# A helical minibinder against a Bacteroidales ParB/Sulfiredoxin domain protein

The starting design is an 83-residue helical minibinder set against a ParB/Sulfiredoxin domain-containing protein from Bacteroidales, of which the sequence here may be one domain. All structures and changes in binding come from a prediction model, and none has been measured in the lab.

Target: MSIPLEKIDLPIELITPDLAKQYLKKNSSCNKVLDECKVNFIIERIISGKWDSNGDAIYFDHGDVLVNGQHRMHAIIRSGIPLYIRVFRMPTEE

Starting design: GRITIRDFFNAAEKGDSAFLALHRRERRQAAAIEEPTIKDLKYDIAMLIAAYHIAKNNGISPEILQKMIDDHAEVRRELEALQ

Predicted complex (target, then binder):
């Protein structure tokens, strides 16, 4: 019996500021412009204790490169507060 | 896979389940195989899980989310038939 999609949870990682820095280093080849408003909004939710660990996941491609979630990584670094975040890692095709 | 990771995220954020389904069909055709392997089906399942969570977090309508749920169930049935 398969598990319905809406009940499938992605694995959760504790992401410390040091780990967030490591993940951003792997994203360094993408010159994505940060939206400072998004980073500040996330920091406010972290500091106020309103962060939901079951919310947005971060995503890595086949080469373990961070492809979505950089605003949350910056928020962790700037706030100094580790977060539990759901993680998706693309499966290797080979 | 011909869909780039950027194309995938853009489609998922918009709830473009038709584009995602087209990519799955094209990937299977590019393999020049009528039957997908267990690896292919597991990849498709993982991508559907990611697309669903991305779409849900971007406020995509329940109707479109349901289509993604249905697509996932179909690929799951294909995988179970091989196992």
């Amino acid at each position: 019996m398969s598990i319905p999609l809406e009940k499938i949870d992605l694995p959760i990682e504790l992401i410390t500021p040091d780990l967030a820095k490591q993940y951003l280093k792997k994203n360094s080849s993408c010159n994505k412009v940060l939206d400072e408003c998004k980073v500040n909004f996330i920091i406010e939710r972290i500091i106020s204790g309103k962060w939901d660990s079951n919310g947005d996941a971060i995503y890595f491609d086949h080469g373990d490169v961070l492809v979505n979630g950089q605003h949350r990584m910056h928020a962790i670094i700037r706030s100094g507060i580790p977060l539990y975040i759901r993680v998706f890692r693309m499966p290797t095709e080979e | 896979g011909r869909i780039t990771i950027r194309d995938f995220f853009n489609a998922a954020e918009k709830g473009d389940s038709a584009f995602l389904a087209l990519h799955r069909r094209e990937r299977r055709q590019a393999a020049a195989i009528e039957e997908p392997t267990i690896k292919d089906l597991k990849y498709d399942i993982a991508m559907l899980i990611a697309a669903y969570h991305i779409a849900k977090n971007n406020g995509i309508s329940p109707e479109i989310l349901q289509k993604m749920i249905d697509d996932h169930a179909e690929v799951r049935r294909e995988l179970e038939a091989l196992q």

The binder presents three helices. On helix 1, I5 rests on the target's V67 and M90, and F9 on its Y59, V67 and N68.

Helix 3 runs across the site. Its Y43, A46 and M47 cover the target's M90, P91 and E93, while A50 and I54 meet target Y59, with A50 also reaching F88. Binder I49 and Y52 lie against the target's N-terminal segment, from L5 to I8. H53 hydrogen-bonds to the backbone of target I8, and N57 to target D56.

On helix 4, I69 and H72 flank target L5, and R76 and E80 meet target S2.

Each variant is compared with the parent sequence, meaning the best design up to that point.

## The target's Y59, V67 and M90 surface

I5T/K42R/N57A leaves predicted affinity about unchanged, and the parent sequence stays. The smaller, more polar T5 keeps target V67 but loses M90. A57 cannot hydrogen-bond to target D56 and only grazes it, and position 42 has no steady contact with either side chain. Neither lost interaction appears indispensable here.

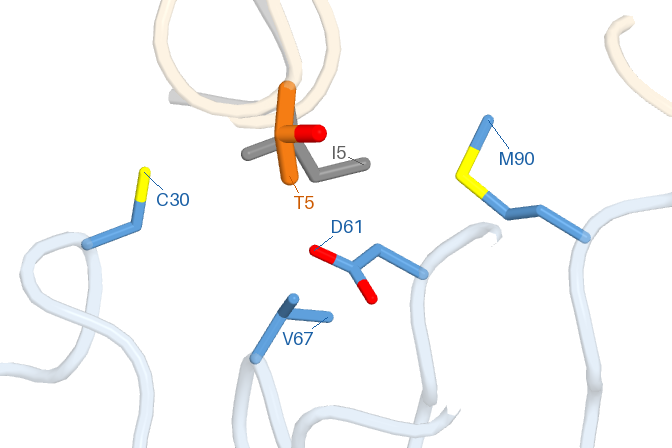
I5T beside target C30, D61, V67 and M90, with the old side chain in gray, the new one in orange and the target's residues in blue. Here and below, any dashes link polar atoms that lie close in one sampled model; the description keeps to bonds found in a majority of the models.

A46M/M47I/E80Y is predicted to bind worse and is dropped. The model cannot place it reliably, so only the former contacts can guide an explanation. A46 sits against target P91, where methionine may be too long. A branched isoleucine may not follow M47 onto target M90, and E80's hydrogen bond to the target's S2 backbone is also at risk.

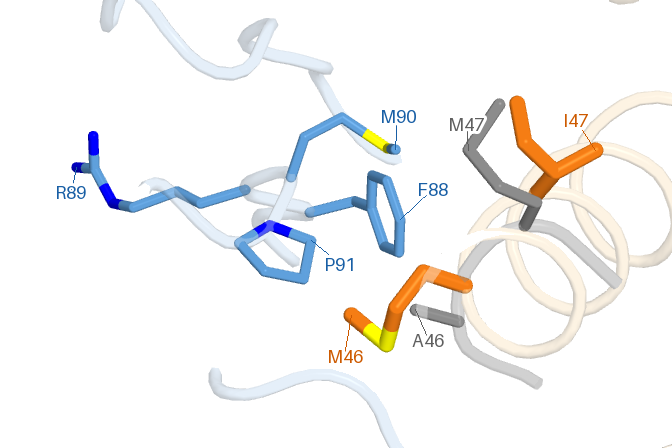
A46M and M47I with target F88, R89, M90 and P91.

F9Y/Y52L/I54L underperforms in silico, and the parent sequence is kept. No dependable complex emerges. F9Y adds a hydroxyl near target N68, Y52L removes the ring covering target L5 and E6, and I54L reshapes the contact with target Y59. Their effects cannot be separated.

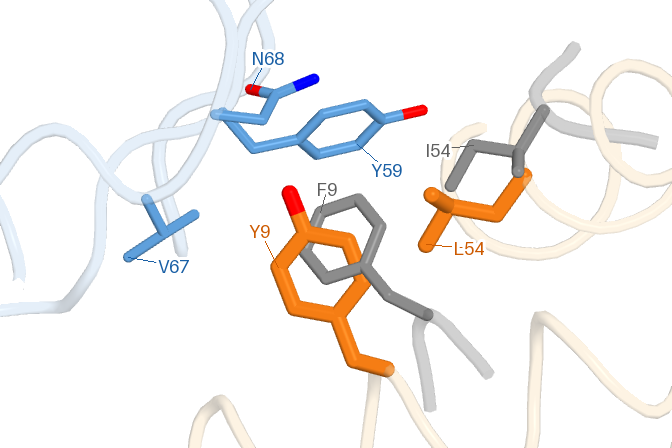
F9Y and I54L with target Y59, V67 and N68.

## The target's N-terminal segment

A46G/I49L/H72Y is less likely to bind, by the model, and is set aside with its placement uncertain. Glycine removes the methyl group facing target P91 and tends to weaken helices. The other substitutions both alter side chains touching target L5, so a poorer fit around that leucine is plausible.

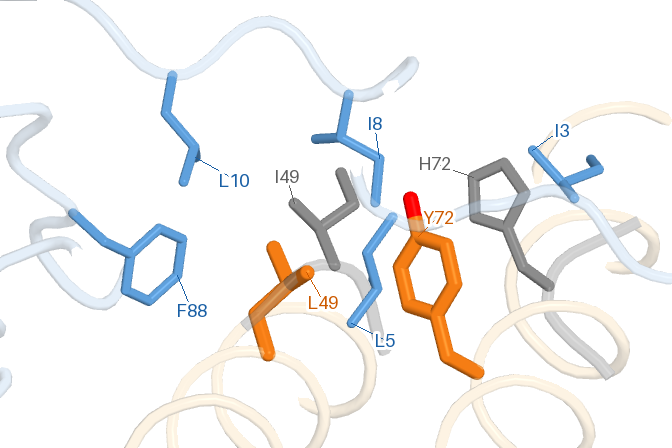
I49L and H72Y with target I3, L5, I8, L10 and F88.

I49K/A50Y/H72Y performs about as well in silico as the parent sequence, which is retained. The binder shifts position. K49 and Y72 both leave target L5, touch I8 and hydrogen-bond to the K7 backbone, with Y72 also reaching I3 and K7. Y50 keeps alanine's partners, target Y59 and F88.

Elsewhere, binder Y52 moves from target L5 and E6 to I8, F9 loses V67, and H53 gains the target's G55 backbone and R86. The new contacts seem to offset the old, suggesting a second way to hold this segment.

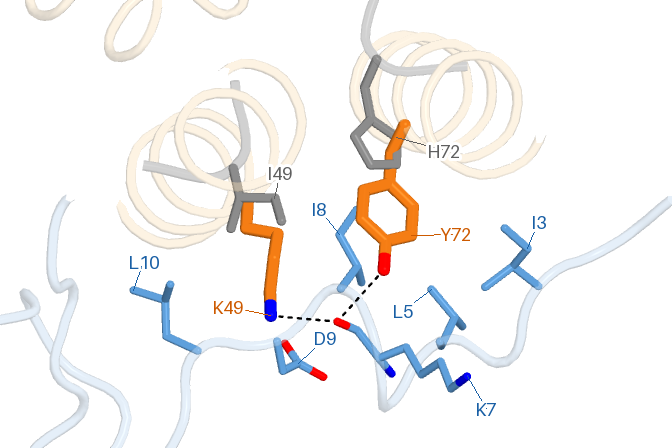
I49K and H72Y with target I3, L5, K7, I8, D9 and L10.

N57R/I69Y/E80N is expected to reduce affinity and is not kept. Its bound arrangement is unresolved. Tyrosine may be too bulky for the space I69 fills against target L5 and E6. The other substitutions alter hydrogen-bonding partners of target D56 and S2, and pairing arginine with D56 is no guarantee of a good fit.

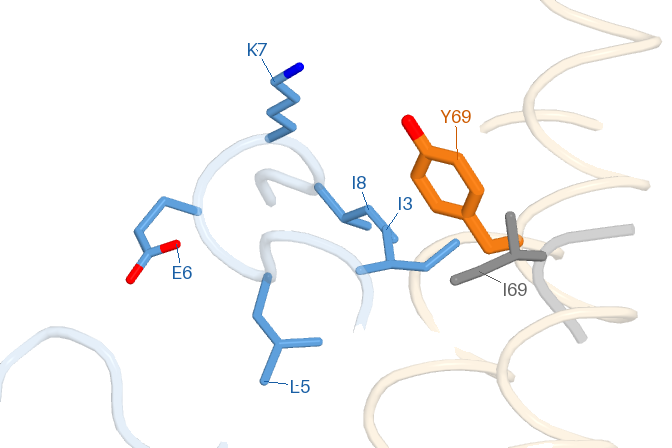
I69Y with target I3, L5, E6, K7 and I8.

## The target's D56 and N68 loops and the patch around L5

F9Y/E63K/H72F is expected to enhance affinity and becomes the parent sequence. Y9 keeps target Y59 and N68, gives up V67 and adds a hydrogen bond to N68. A ring with a polar tip suits this mix of aromatic and amide neighbors.

F72 extends histidine's contact with target L5 to I8, binder R76 gains a hydrogen bond to the target's I3 backbone, and K63 stays off the interface. Either new ring could contribute. F9Y also appeared in a weaker variant, so its companions evidently matter.

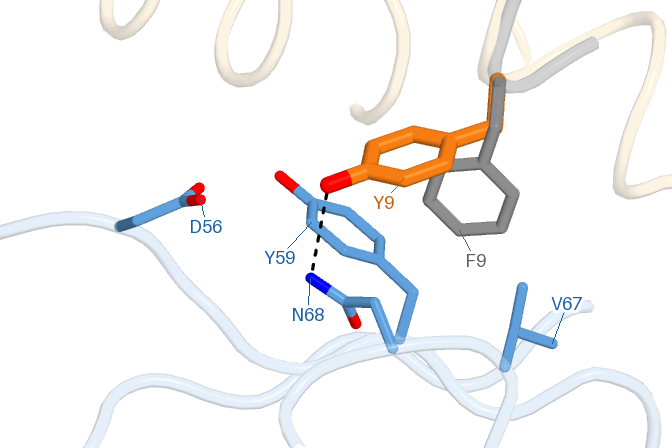
F9Y with target D56, Y59, V67 and N68.

I5V/R6K/N57P is predicted to bind much worse and is discarded, with no trustworthy complex. In the parent sequence, I5 touches target D61, V67 and M90, R6 hydrogen-bonds to the V67 backbone, and N57 bonds to D56 and the G55 backbone. Valine and lysine shorten the reach of helix 1, while proline probably distorts helix 3.

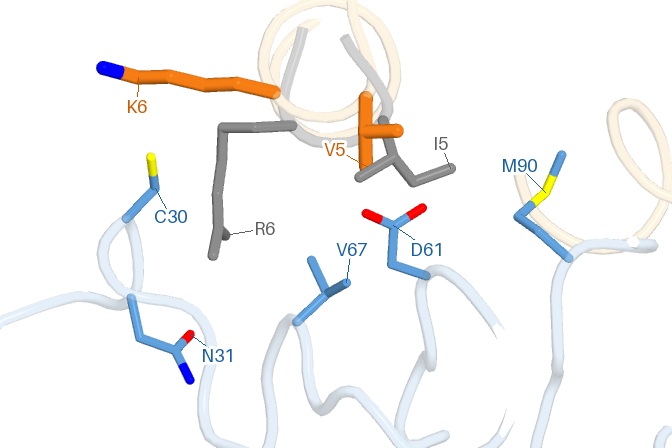
I5V and R6K, laid onto the parent sequence's pose, with target C30, N31, D61, V67 and M90.

Y9M/N57K/F72M underperforms in silico, so the parent sequence stands. M9 keeps target Y59 but loses N68 and its hydrogen bond. K57 trades asparagine's hydrogen bonds for a salt bridge with target D56, and M72 moves from target L5 to I3 while keeping I8.

Binder I49 and Y52 also release L5, and A46 leaves target P91. Contacts gained by I5, M47 and I49, with target F88, P91 and D9 respectively, apparently do not compensate. Uncovering L5 may contribute, although the shifted I49K/A50Y/H72Y variant tolerated something similar.

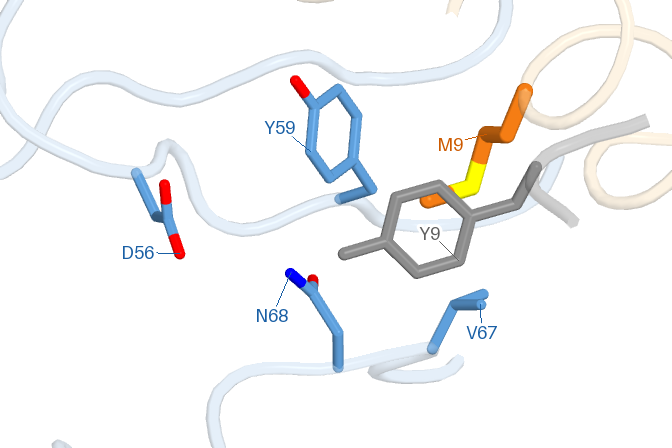
Y9M with target D56, Y59, V67 and N68.

## Helix 4 and the flanks of helix 3

A50V/F72Y/R76Q is far less likely to bind, by the model, and is rejected. Its position on the target is unclear. Valine adds branching against target F88, though simple crowding is doubtful because tyrosine fitted at position 50 in a shifted complex. Y72 brings a hydroxyl toward the greasy target L5 and I8, and glutamine may fall short of the I3 backbone that R76 reaches.

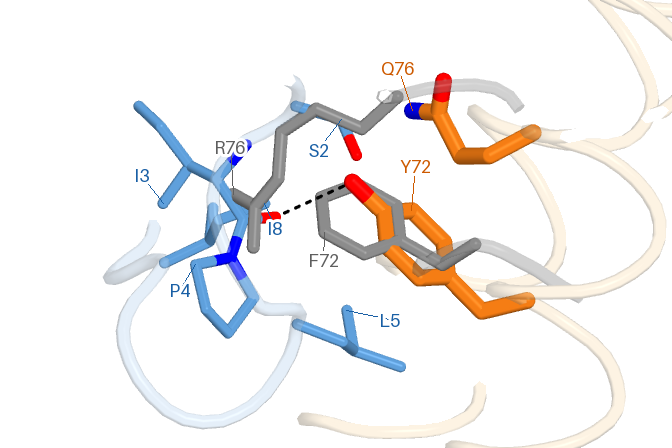
F72Y and R76Q with target S2, I3, P4, L5 and I8.

R6A/N57D/M68R is expected to reduce affinity sharply and goes no further. The model finds no convincing placement. Alanine cannot make arginine's side-chain hydrogen bonds, putting the link to the target's V67 backbone at risk. D57 would set a negative charge beside target D56, and R68 puts a positive one where methionine brushes target L5.

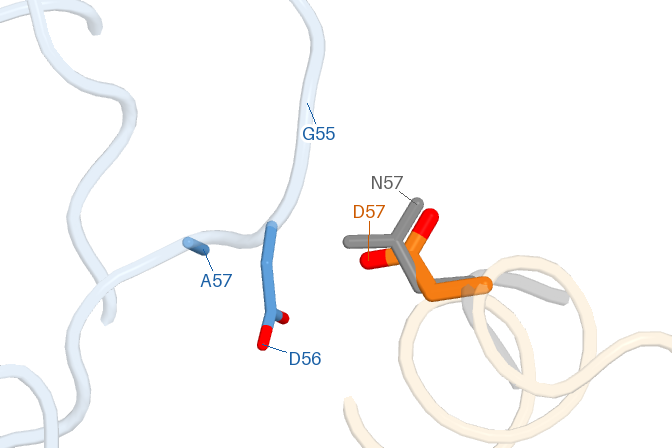
N57D, laid onto the parent sequence's pose, with target G55, D56 and A57.

R6K/L48M/I54E underperforms by a wide margin in silico and is dropped, again without a reliable structure. I54E replaces a hydrophobic contact on target Y59 with a carboxylate near D56, a likely penalty. L48 only skims target L5. R6K may matter too, since every variant that replaces this arginine fares badly, though none replaces it alone.

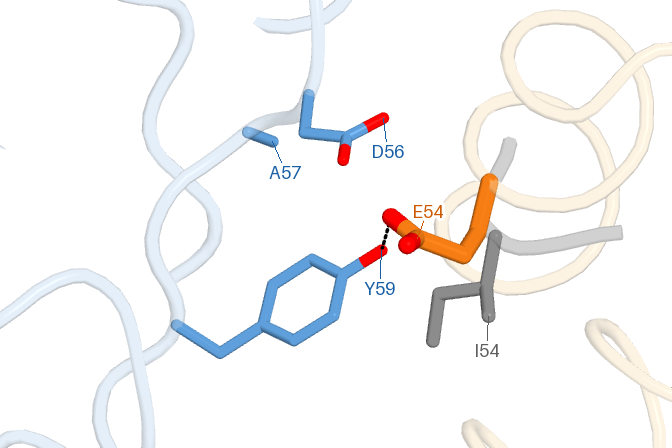
I54E with target D56, A57 and Y59.

A46V/I69W/R76H is predicted to bind far worse, and the parent sequence remains. How it would sit is uncertain. Valine adds bulk at target P91, and tryptophan adds much more at L5 and E6. Histidine lacks arginine's reach toward target S2 and the I3 backbone. Any of these could spoil the fit.

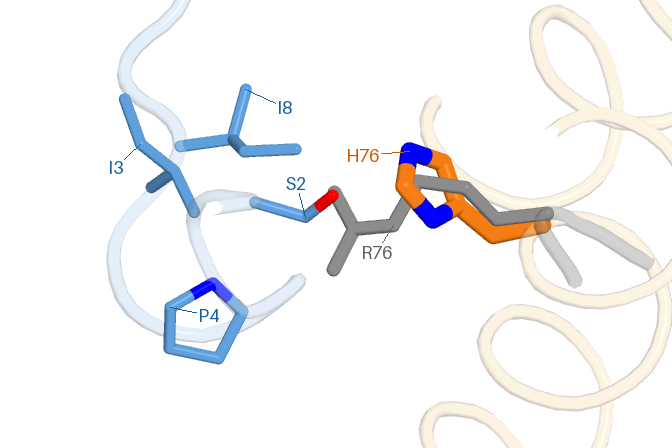
R76H, laid onto the parent sequence's pose, with target S2, I3, P4 and I8.

## Helix 1 and the contacts with target L5 and I8

K14G/F72H/E78Q strongly outperforms in silico and becomes the parent sequence, carrying Y9 and K63 forward. Neither position 14 nor 78 touches the target steadily, before or after. The restored H72 keeps target L5 and loses I8.

Binder I5 gains target Y59 and F88, plus a backbone hydrogen bond to D61. Meanwhile, binder Y43 leaves target P91, and R76 and E80 lose hydrogen bonds to target I3 and S2. The contacts at the substituted positions do not explain the gain. G14 may let helix 1 settle more closely, but no variant isolates it.

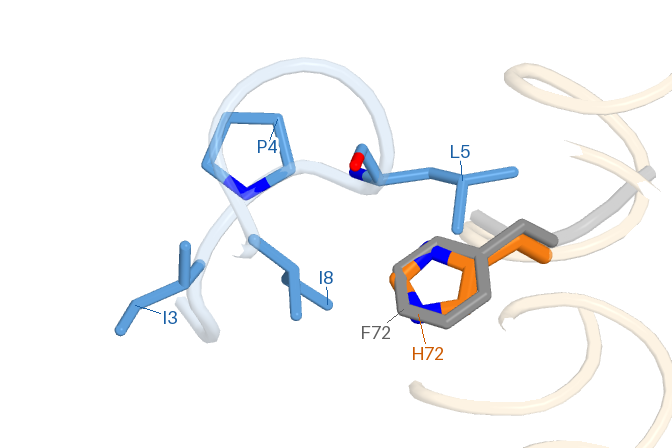
F72H with target I3, P4, L5 and I8.

Y9L/D40E/A46G is predicted to bind about equally well and is not adopted. Y9 touches target Y59, V67 and N68 and hydrogen-bonds to D56 and N68, whereas L9 only touches N68. G46 largely withdraws from target M90 and P91, and position 40 remains off the interface.

New hydrogen bonds may make up the difference: binder R6 reaches target N31 and the V67 backbone, and E80 reaches the S2 backbone. Tyrosine therefore seems replaceable in this setting.

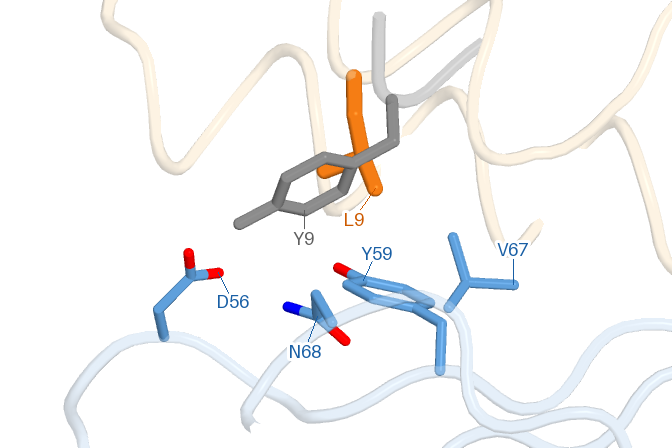
Y9L with target D56, Y59, V67 and N68.

R2Q/I49L/H53L is expected to reduce affinity, and the parent sequence is retained. Q2 loses arginine's salt bridge with target E93. L53 still touches target L10 but cannot make histidine's hydrogen bond to the I8 backbone. L49 keeps isoleucine's partners, target L5, I8 and F88.

Binder Y43 also loses target H62, while R6 gains a bond to the V67 backbone. The lost polar links are the most visible explanation, though both variants carrying I49L underperform.

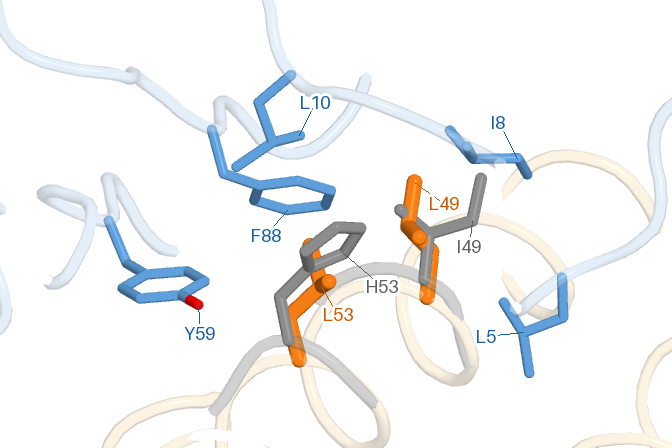
I49L and H53L with target L5, I8, L10, Y59 and F88.

## The complete interface

The best design is the starting sequence with F9Y/K14G/E63K/E78Q. It is predicted to bind far better than the start, with a confidently modelled interface. Of these substitutions, only Y9 contacts the target steadily.

Final design: GRITIRDFYNAAEGGDSAFLALHRRERRQAAAIEEPTIKDLKYDIAMLIAAYHIAKNNGISPKILQKMIDDHAEVRRQLEALQ

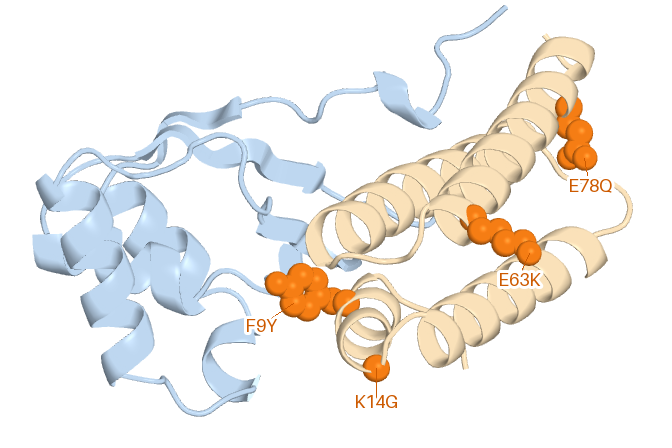
The final complex, with the target in pale blue, the binder in pale orange and the side chains that differ from the start as orange spheres.

## What the predictions favor against this target

The predictions favor hydrophobic cover over two neighboring patches. On the target's Y59, V67, F88 and M90, the binder uses I5, Y9, M47, A50 and I54, with a small residue at 46 beside target P91. On the target's L5 and I8, it uses I49, Y52, I69 and H72. Position 9 suits tyrosine, which can cover target Y59 while bonding to D56 and N68, although leucine is tolerated in one combination.

Around these patches, the model favors polar side chains with the right reach: R2 toward target E93, R6 toward the L66 and V67 backbone, H53 toward the I8 backbone and R76 along S2. Asparagine at 57 suits target D56, and alanine is tolerated there.

Substitutions to avoid, by the model, include charge or proline at 57, an acid at 54, side chains larger than alanine at 46, large rings at 69, and replacing R6 or R76. Each was tried only alongside other substitutions, so these cautions are inferences. Positions off the interface also deserve attention, since the largest predicted gain comes with no new contact at any substituted residue.